Changes to a minibinder against a Legionella hackeliae cupin

The target is the cupin type-2 domain-containing protein from Legionella hackeliae.

Target sequence: MLLMNGKLNLATKEKLSHGVELCEIHLDENVPFRGSYFAVQPGCQTPLDAHQEKEIWIILKGTGILHCDNRIIPVNENDILYFKAHSTHQICNSGANNLLVCSIYW

Starting binder sequence: SSEKLKDALLFFVAIFYMILEVVNPEKEEEHEEIFKDLLKILKKPEHTEKSFEDIMEISVKGLKAVGGSEEKVEVLKKLLEIFKKELEEQ

All structures and binding effects described here were predicted by computation, and none was measured in an experiment.

The first trial made the change Leu10→Ala in the binder's first helix, where the leucine rested against target Leu3. The prediction was essentially unchanged, and the starting design stayed. Alanine only grazed target Leu27, and binder Leu39 also lost contact with Leu3, suggesting that this packing contributed little.

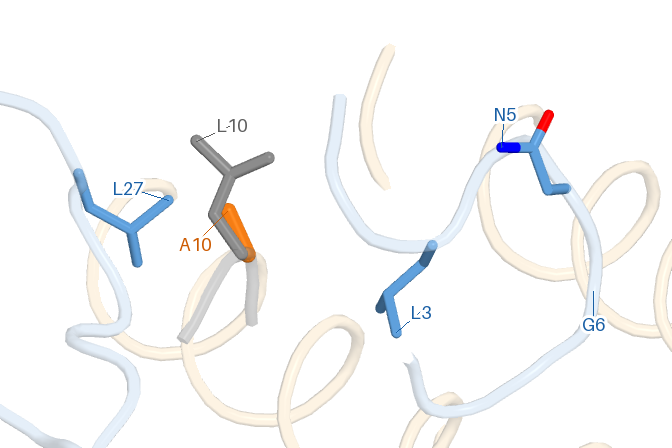
Leu10→Ala near target Leu3 and Leu27, with the old side chain gray, the new one orange and target residues blue. Only one of the repeated predictions is pictured each time, with dashes for its possible hydrogen bonds; some don't hold up in repeat predictions, and the text doesn't count them.

The second trial combined Asp7→Met/Ile15→Phe/Lys72→Ser. Asp7 lay against target Val31, near the like-charged Glu29, and Ile15 against target Cys102 and Ile104. Lys72, in the fourth helix, packed on target Leu60, hydrogen-bonded to its backbone and to Asn78, and paired with Glu77. The variant came out far behind in the prediction and was dropped. It had no reliable placement on the target. Lost lysine bonds or crowding by phenylalanine could be responsible, but the changes were not separated.

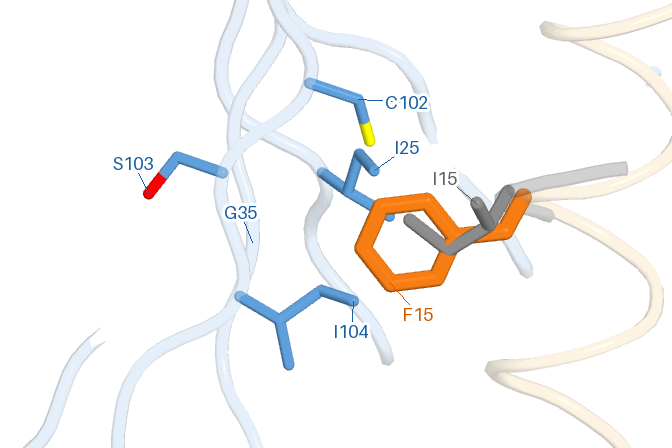
Ile15→Phe, overlaid on the earlier design's pose, with target Cys102 and Ile104.

Next came Lys6→Arg/Phe83→Leu. Lys6 had no lasting target contact, while Phe83 touched target Phe33 and Ile104. The calculation favored the pair, which became the best design so far. Arginine formed a salt bridge with target Glu29, and leucine kept only the Phe33 contact. The new charge pair may have helped, though either change could account for the gain.

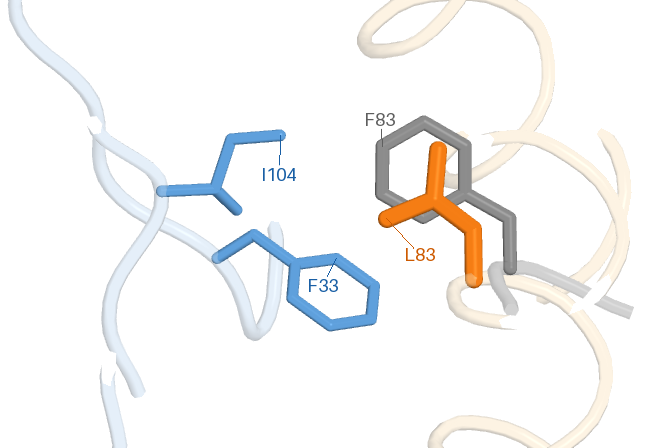
Phe83→Leu beside target Phe33 and Ile104.

Trial four tried Ala65→Lys at a third-helix position that did not engage the target. It was predicted to bind more weakly and was set aside. Lysine made no steady contact either, and binder Phe35 slipped off target Leu3. The contacts offer no clear explanation.

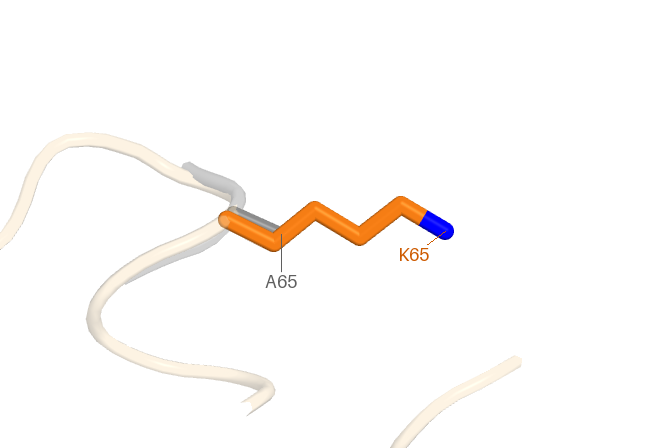
Ala65→Lys, with no target residue near enough to be drawn.

In trial five, Phe35→Glu replaced a second-helix ring that lay on target Leu3 and Gly6. This came out ahead in the prediction and was kept. Glutamate merely brushed target Asn5 and Gly6, and binder Leu39 lost its packing on Leu3. With no new bond to explain the gain, a polar residue may simply have suited this edge of the interface.

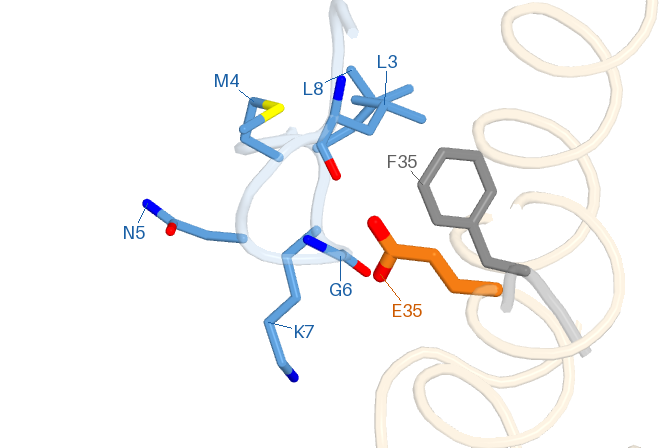
Phe35→Glu near target Leu3, Asn5 and Gly6.

One helical turn along, Leu39→Glu altered a residue that now only skimmed target Met1. The variant was predicted to bind more tightly and became the best design so far. Glutamate lightly touched target Leu3, while binder Asp7 came away from target Val31. Again the contacts did not explain the benefit, although replacing a poorly buried hydrophobic side chain is chemically reasonable.

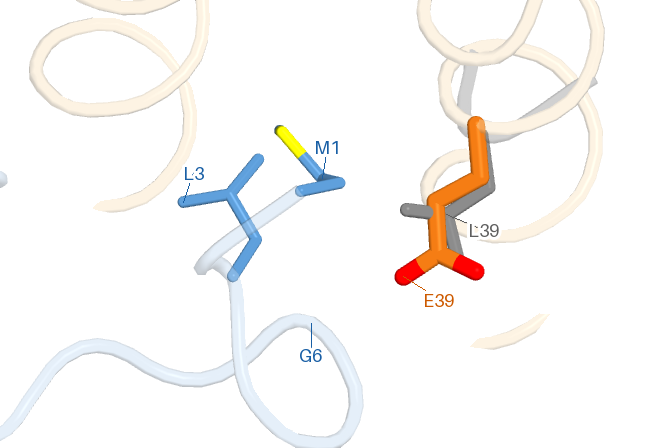
Leu39→Glu near target Met1 and Leu3.

Trial seven brought together Asp7→Ala/Tyr17→Glu/Glu71→Gly. Asp7 was grazing target Asn30 and Val31, Tyr17 was grazing target Leu3, Gly6 and Leu8, and Glu71 rested on target Asn78. The calculation favored the combination, and all three changes were carried forward. Ala7 packed on Val31 and Glu17 on Leu3, while Gly71 hardly reached Asn78. Binder Arg6 regained its salt bridge to target Glu29, which had lapsed, and binder Glu89 formed one with target Lys54. Removing an acid near Glu29 plausibly helped, but no single change can take the credit.

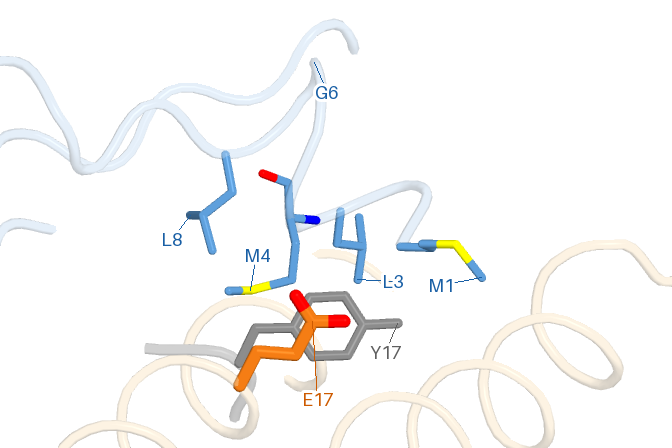
Tyr17→Glu beside target Leu3, Gly6 and Leu8.

Lys72→Gly, in trial eight, removed the side chain that engaged target Leu60, Glu77 and Asn78. The variant was strongly disfavored by the calculation and discarded. Only a faint touch on Asn78 remained at this position. The lysine probably served as an anchor, with its hydrocarbon stem on the leucine and its charged tip among polar partners. Glycine may also have loosened the helix.

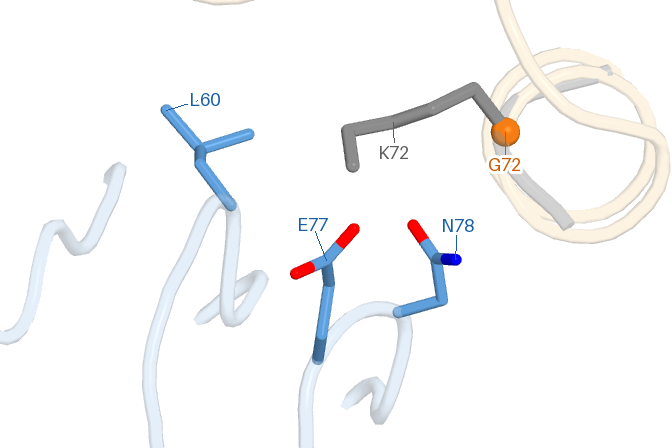
Lys72→Gly with target Leu60, Glu77 and Asn78.

Trial nine tested Lys36→Arg/Leu42→Met/Val75→His. Lys36 had no regular partner on the target, Leu42 just reached target Leu3, and Val75 sat against target Ile58 and Asn78. The set fell far behind the best design so far in the prediction and was not kept. No dependable binding arrangement emerged. A bulkier, polar histidine against Ile58 is a plausible culprit, though it was not tested alone.

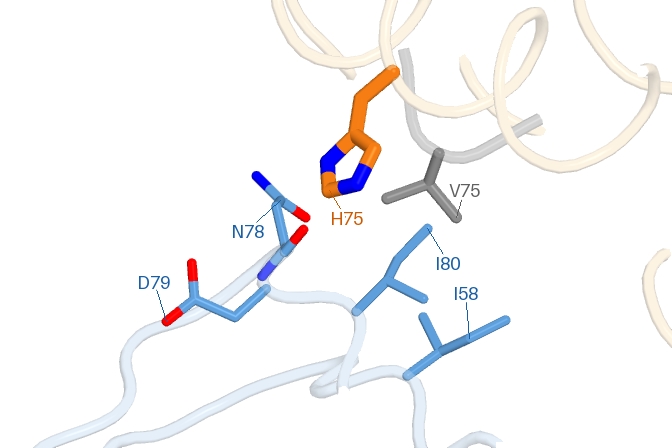
Val75→His, overlaid on the earlier design's pose, with target Ile58 and Asn78.

Phe11→Leu followed, at a first-helix residue that spanned target Leu27, Phe33, Arg34, Gly35 and Ile104. Binding was predicted to be weaker, so phenylalanine stayed. Leucine held the three hydrophobic partners but no longer reached Arg34 or Gly35, and binder Met18 lost target Cys102. A broad, flat ring apparently covered this stretch of strand better than a branched chain.

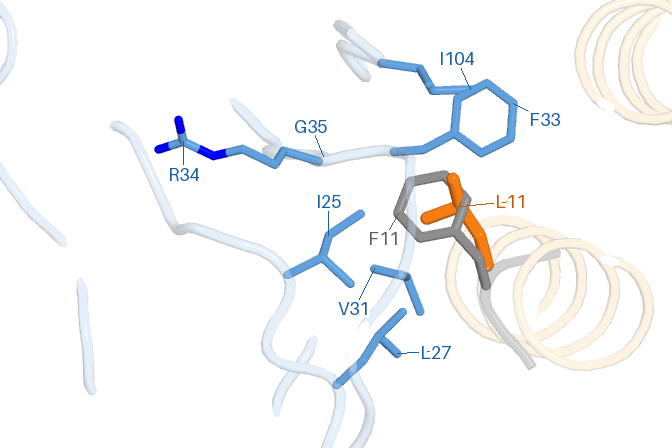
Phe11→Leu among target Leu27, Phe33, Arg34, Gly35 and Ile104.

The eleventh trial made Ala7→Gln/Ile15→Ala/Lys72→His. Ala7 touched target Val31, Ile15 touched target Cys102 and Ile104, and Lys72 held target Leu60, Glu77 and Asn78. The calculation strongly disfavored the variant, and it was dropped. The binder shifted, bringing Gln7 onto target Pro32 and moving binder Phe11 from target Arg34 and Gly35 toward Trp106. Ala15 and His72 made only glancing contacts. Weakening the grip of two helices at once probably let the binder slide.

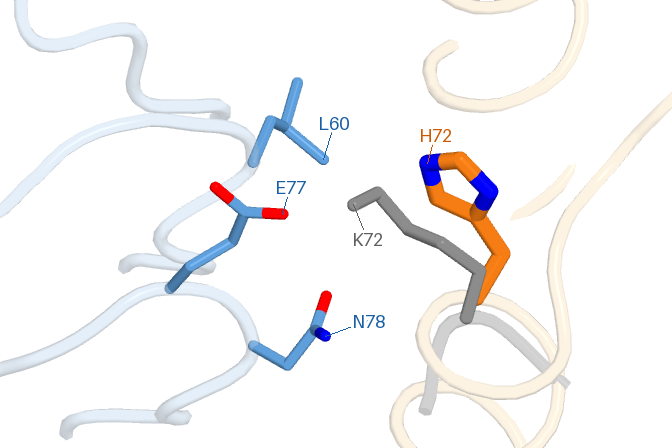
Lys72→His with target Leu60, Glu77 and Asn78.

Trial twelve paired Leu10→Ala/Val13→Ile, where the leucine now lay against target Glu29 and the valine against target Leu3. The prediction hardly moved, and neither change was adopted. Both positions lost steady contact, suggesting that they were peripheral. The salt bridge from binder Glu89 to target Lys54 also disappeared without evident cost.

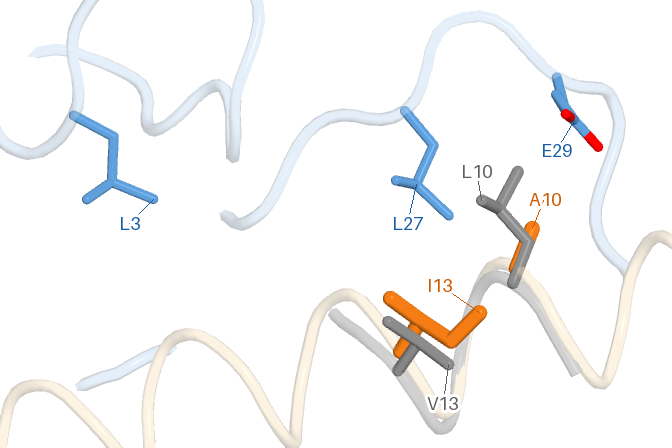
Leu10→Ala/Val13→Ile near target Leu3, Leu27 and Glu29.

Glu17→Phe, in trial thirteen, put a ring where glutamate had packed on target Leu3. The calculation showed no real preference, so glutamate remained. Phenylalanine only brushed target Leu3 and Gly6, and seemingly found no pocket to reward its hydrophobic surface.

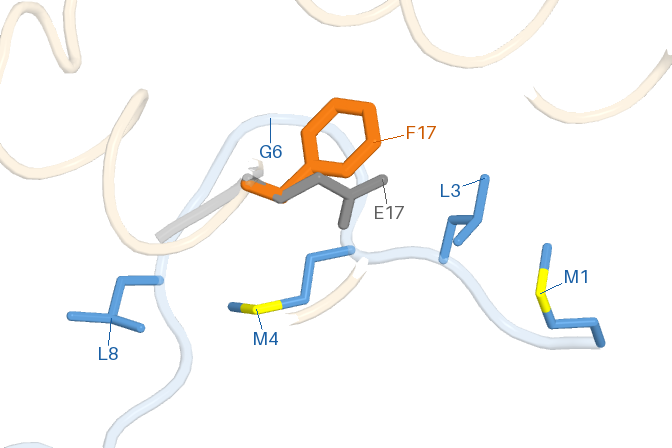
Glu17→Phe near target Leu3 and Gly6.

Trial fourteen made Lys72→Arg, exchanging one positive residue for another at the site bound to target Leu60, Glu77 and Asn78. It was predicted to bind much more weakly and was not retained. Arginine kept the Glu77 salt bridge and the hydrogen bond to the Leu60 backbone, but lost the packing on Leu60 and the bond to Asn78. Charge alone was apparently insufficient, and the site seemed to need lysine's slim stem and compact tip.

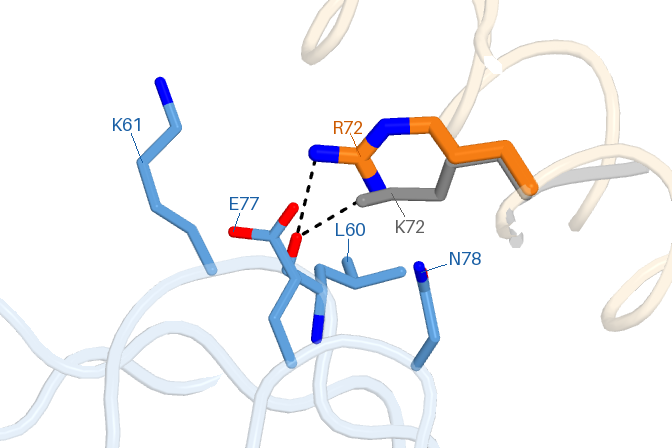
Lys72→Arg with target Leu60, Glu77 and Asn78.

Glu86→Asp then shortened a fourth-helix residue that packed on target Phe33 and Trp106, hydrogen-bonded to Trp106 and paired with target Lys54. The variant came out behind in the prediction, and glutamate stayed. Aspartate preserved all these contacts. Binder Glu89 lost its bridge to Lys54, but that had seemed harmless in trial twelve. Shorter reach or aspartate's poorer fit in helices may explain what the contacts did not.

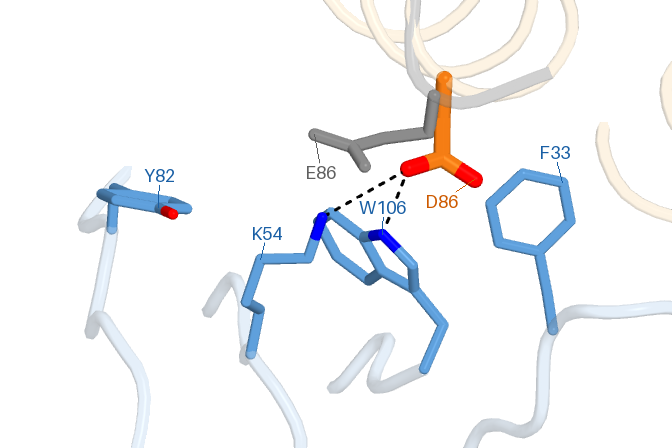
Glu86→Asp with target Phe33, Lys54 and Trp106.

In trial sixteen, Ala7→Ser added a hydroxyl to the residue resting on target Val31. Predicted binding stayed about level, and alanine was retained. Serine made the same contact, suggesting that either small side chain could fit beside this loop.

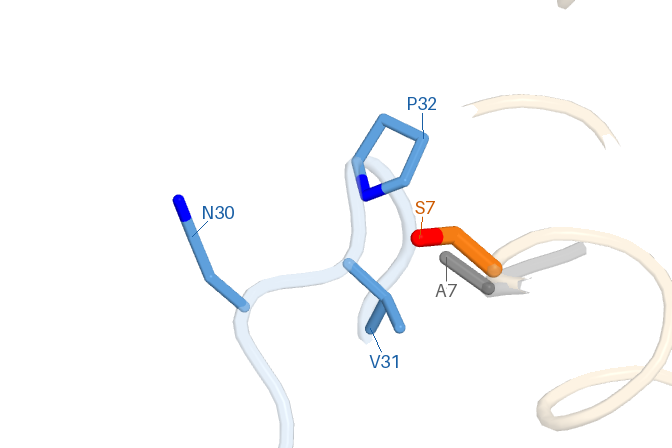
Ala7→Ser beside target Asn30, Val31 and Pro32.

Trial seventeen combined Ala7→Val/Val75→Ile/Leu83→Gly. The old residues touched target Val31, target Ile58 and Asn78, and target Phe33, respectively. The calculation placed the variant far behind, and it was abandoned. Ile75 kept both partners, Gly83 had none, and Val7 moved to target Pro32 and Phe33. Binder Phe11 again left target Arg34 and Gly35 for Trp106, as it had alongside Gln7. Extra bulk at position 7 may have displaced the first helix, while glycine removed packing and may have weakened the fourth. Their shares could not be separated.

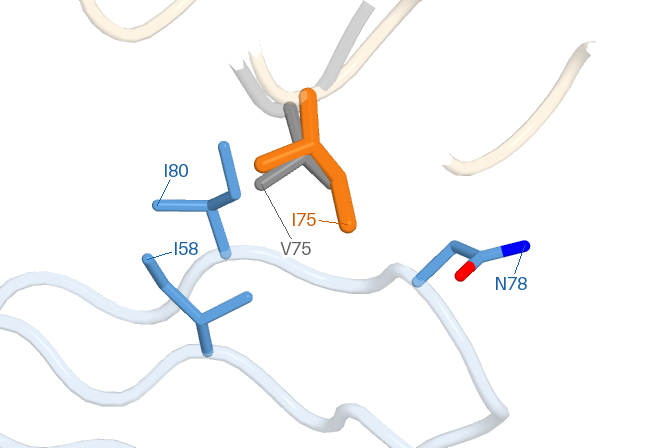
Val75→Ile with target Ile58, Asn78 and Ile80.

Val13→Ile/Gly71→Leu came next, with Val13 on target Leu3 and Gly71 scarcely touching target Asn78. The pair was heavily disfavored by the calculation and dropped. The model could not settle on a placement for the binder. Since Ile13 had been tolerated in trial twelve, suspicion fell on Leu71, which may have crowded the target next to binder Lys72.

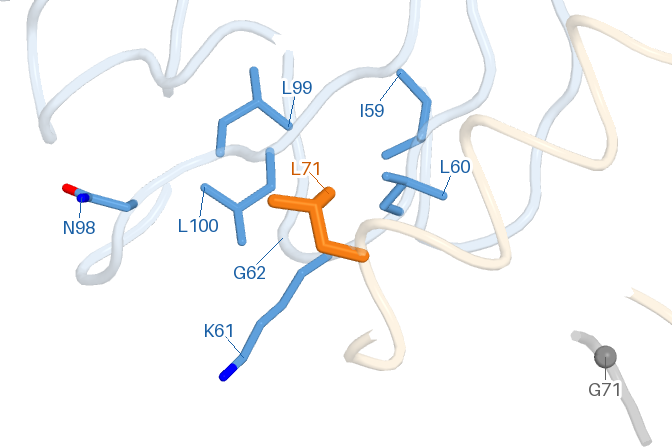
Gly71→Leu, overlaid on the earlier design's pose, with target Leu60, Lys61 and Gly62.

In trial nineteen, Val22→Glu altered a first-helix residue packed against target Tyr37 and Leu60. Predicted binding was much weaker, and valine was kept. Glutamate lost both contacts and only skimmed target Lys61 and Leu100. The likely cost was placing a charge on a hydrophobic patch without a salt bridge to compensate.

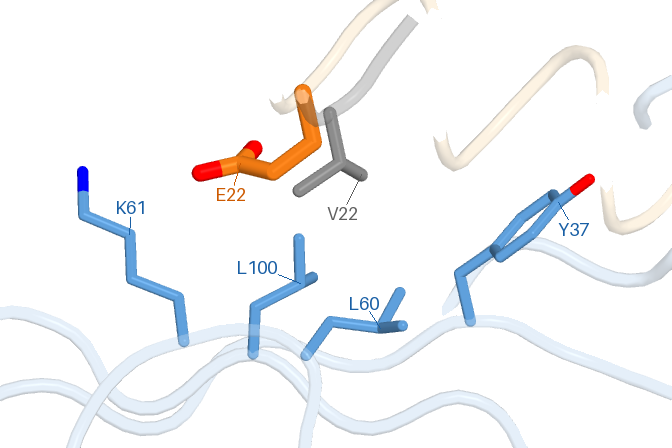
Val22→Glu among target Tyr37, Leu60, Lys61 and Leu100.

The best design overall was the one from trial seven, carrying Lys6→Arg/Asp7→Ala/Tyr17→Glu/Phe35→Glu/Leu39→Glu/Glu71→Gly/Phe83→Leu. It came out far ahead of the starting design in the prediction, with a confidently modelled interface.

Final binder sequence: SSEKLRAALLFFVAIFEMILEVVNPEKEEEHEEIEKDLEKILKKPEHTEKSFEDIMEISVKGLKAVGGSEGKVEVLKKLLEILKKELEEQ

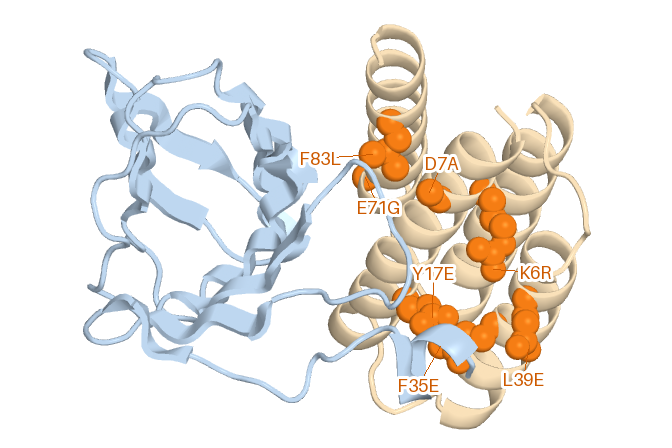
The whole final complex, with the target pale blue, the binder pale orange and side chains that differ from the start as orange spheres.

The predictions favored a binder whose first and fourth helices covered the target's hydrophobic strands, with precisely fitted polar contacts around them. The clearest preferences were binder Lys72 at target Leu60, Glu77 and Asn78, a nonpolar Val22 on target Tyr37 and Leu60, an aromatic Phe11 across target Phe33 to Gly35, and a full-length Glu86 at target Lys54 and Trp106. Binder Ile15, Val75 and Leu83 added hydrophobic packing and Arg6 paired with target Glu29, though these were only changed in combinations. Binder Met18, Ile19 and Ile82 also packed on the strands but went untested.

At the margins of the binder, the calculation favored glutamate over hydrophobic residues at 35 and 39, accepted alanine or serine at 7, and was largely indifferent to the changes at 10, 13 and 17. It argued against replacing Lys72, even with arginine, putting an acid at 22, shrinking 11 or 86, or placing lysine at 65. More tentatively, it disfavored larger residues at 7, leucine at 71 and histidine at 75.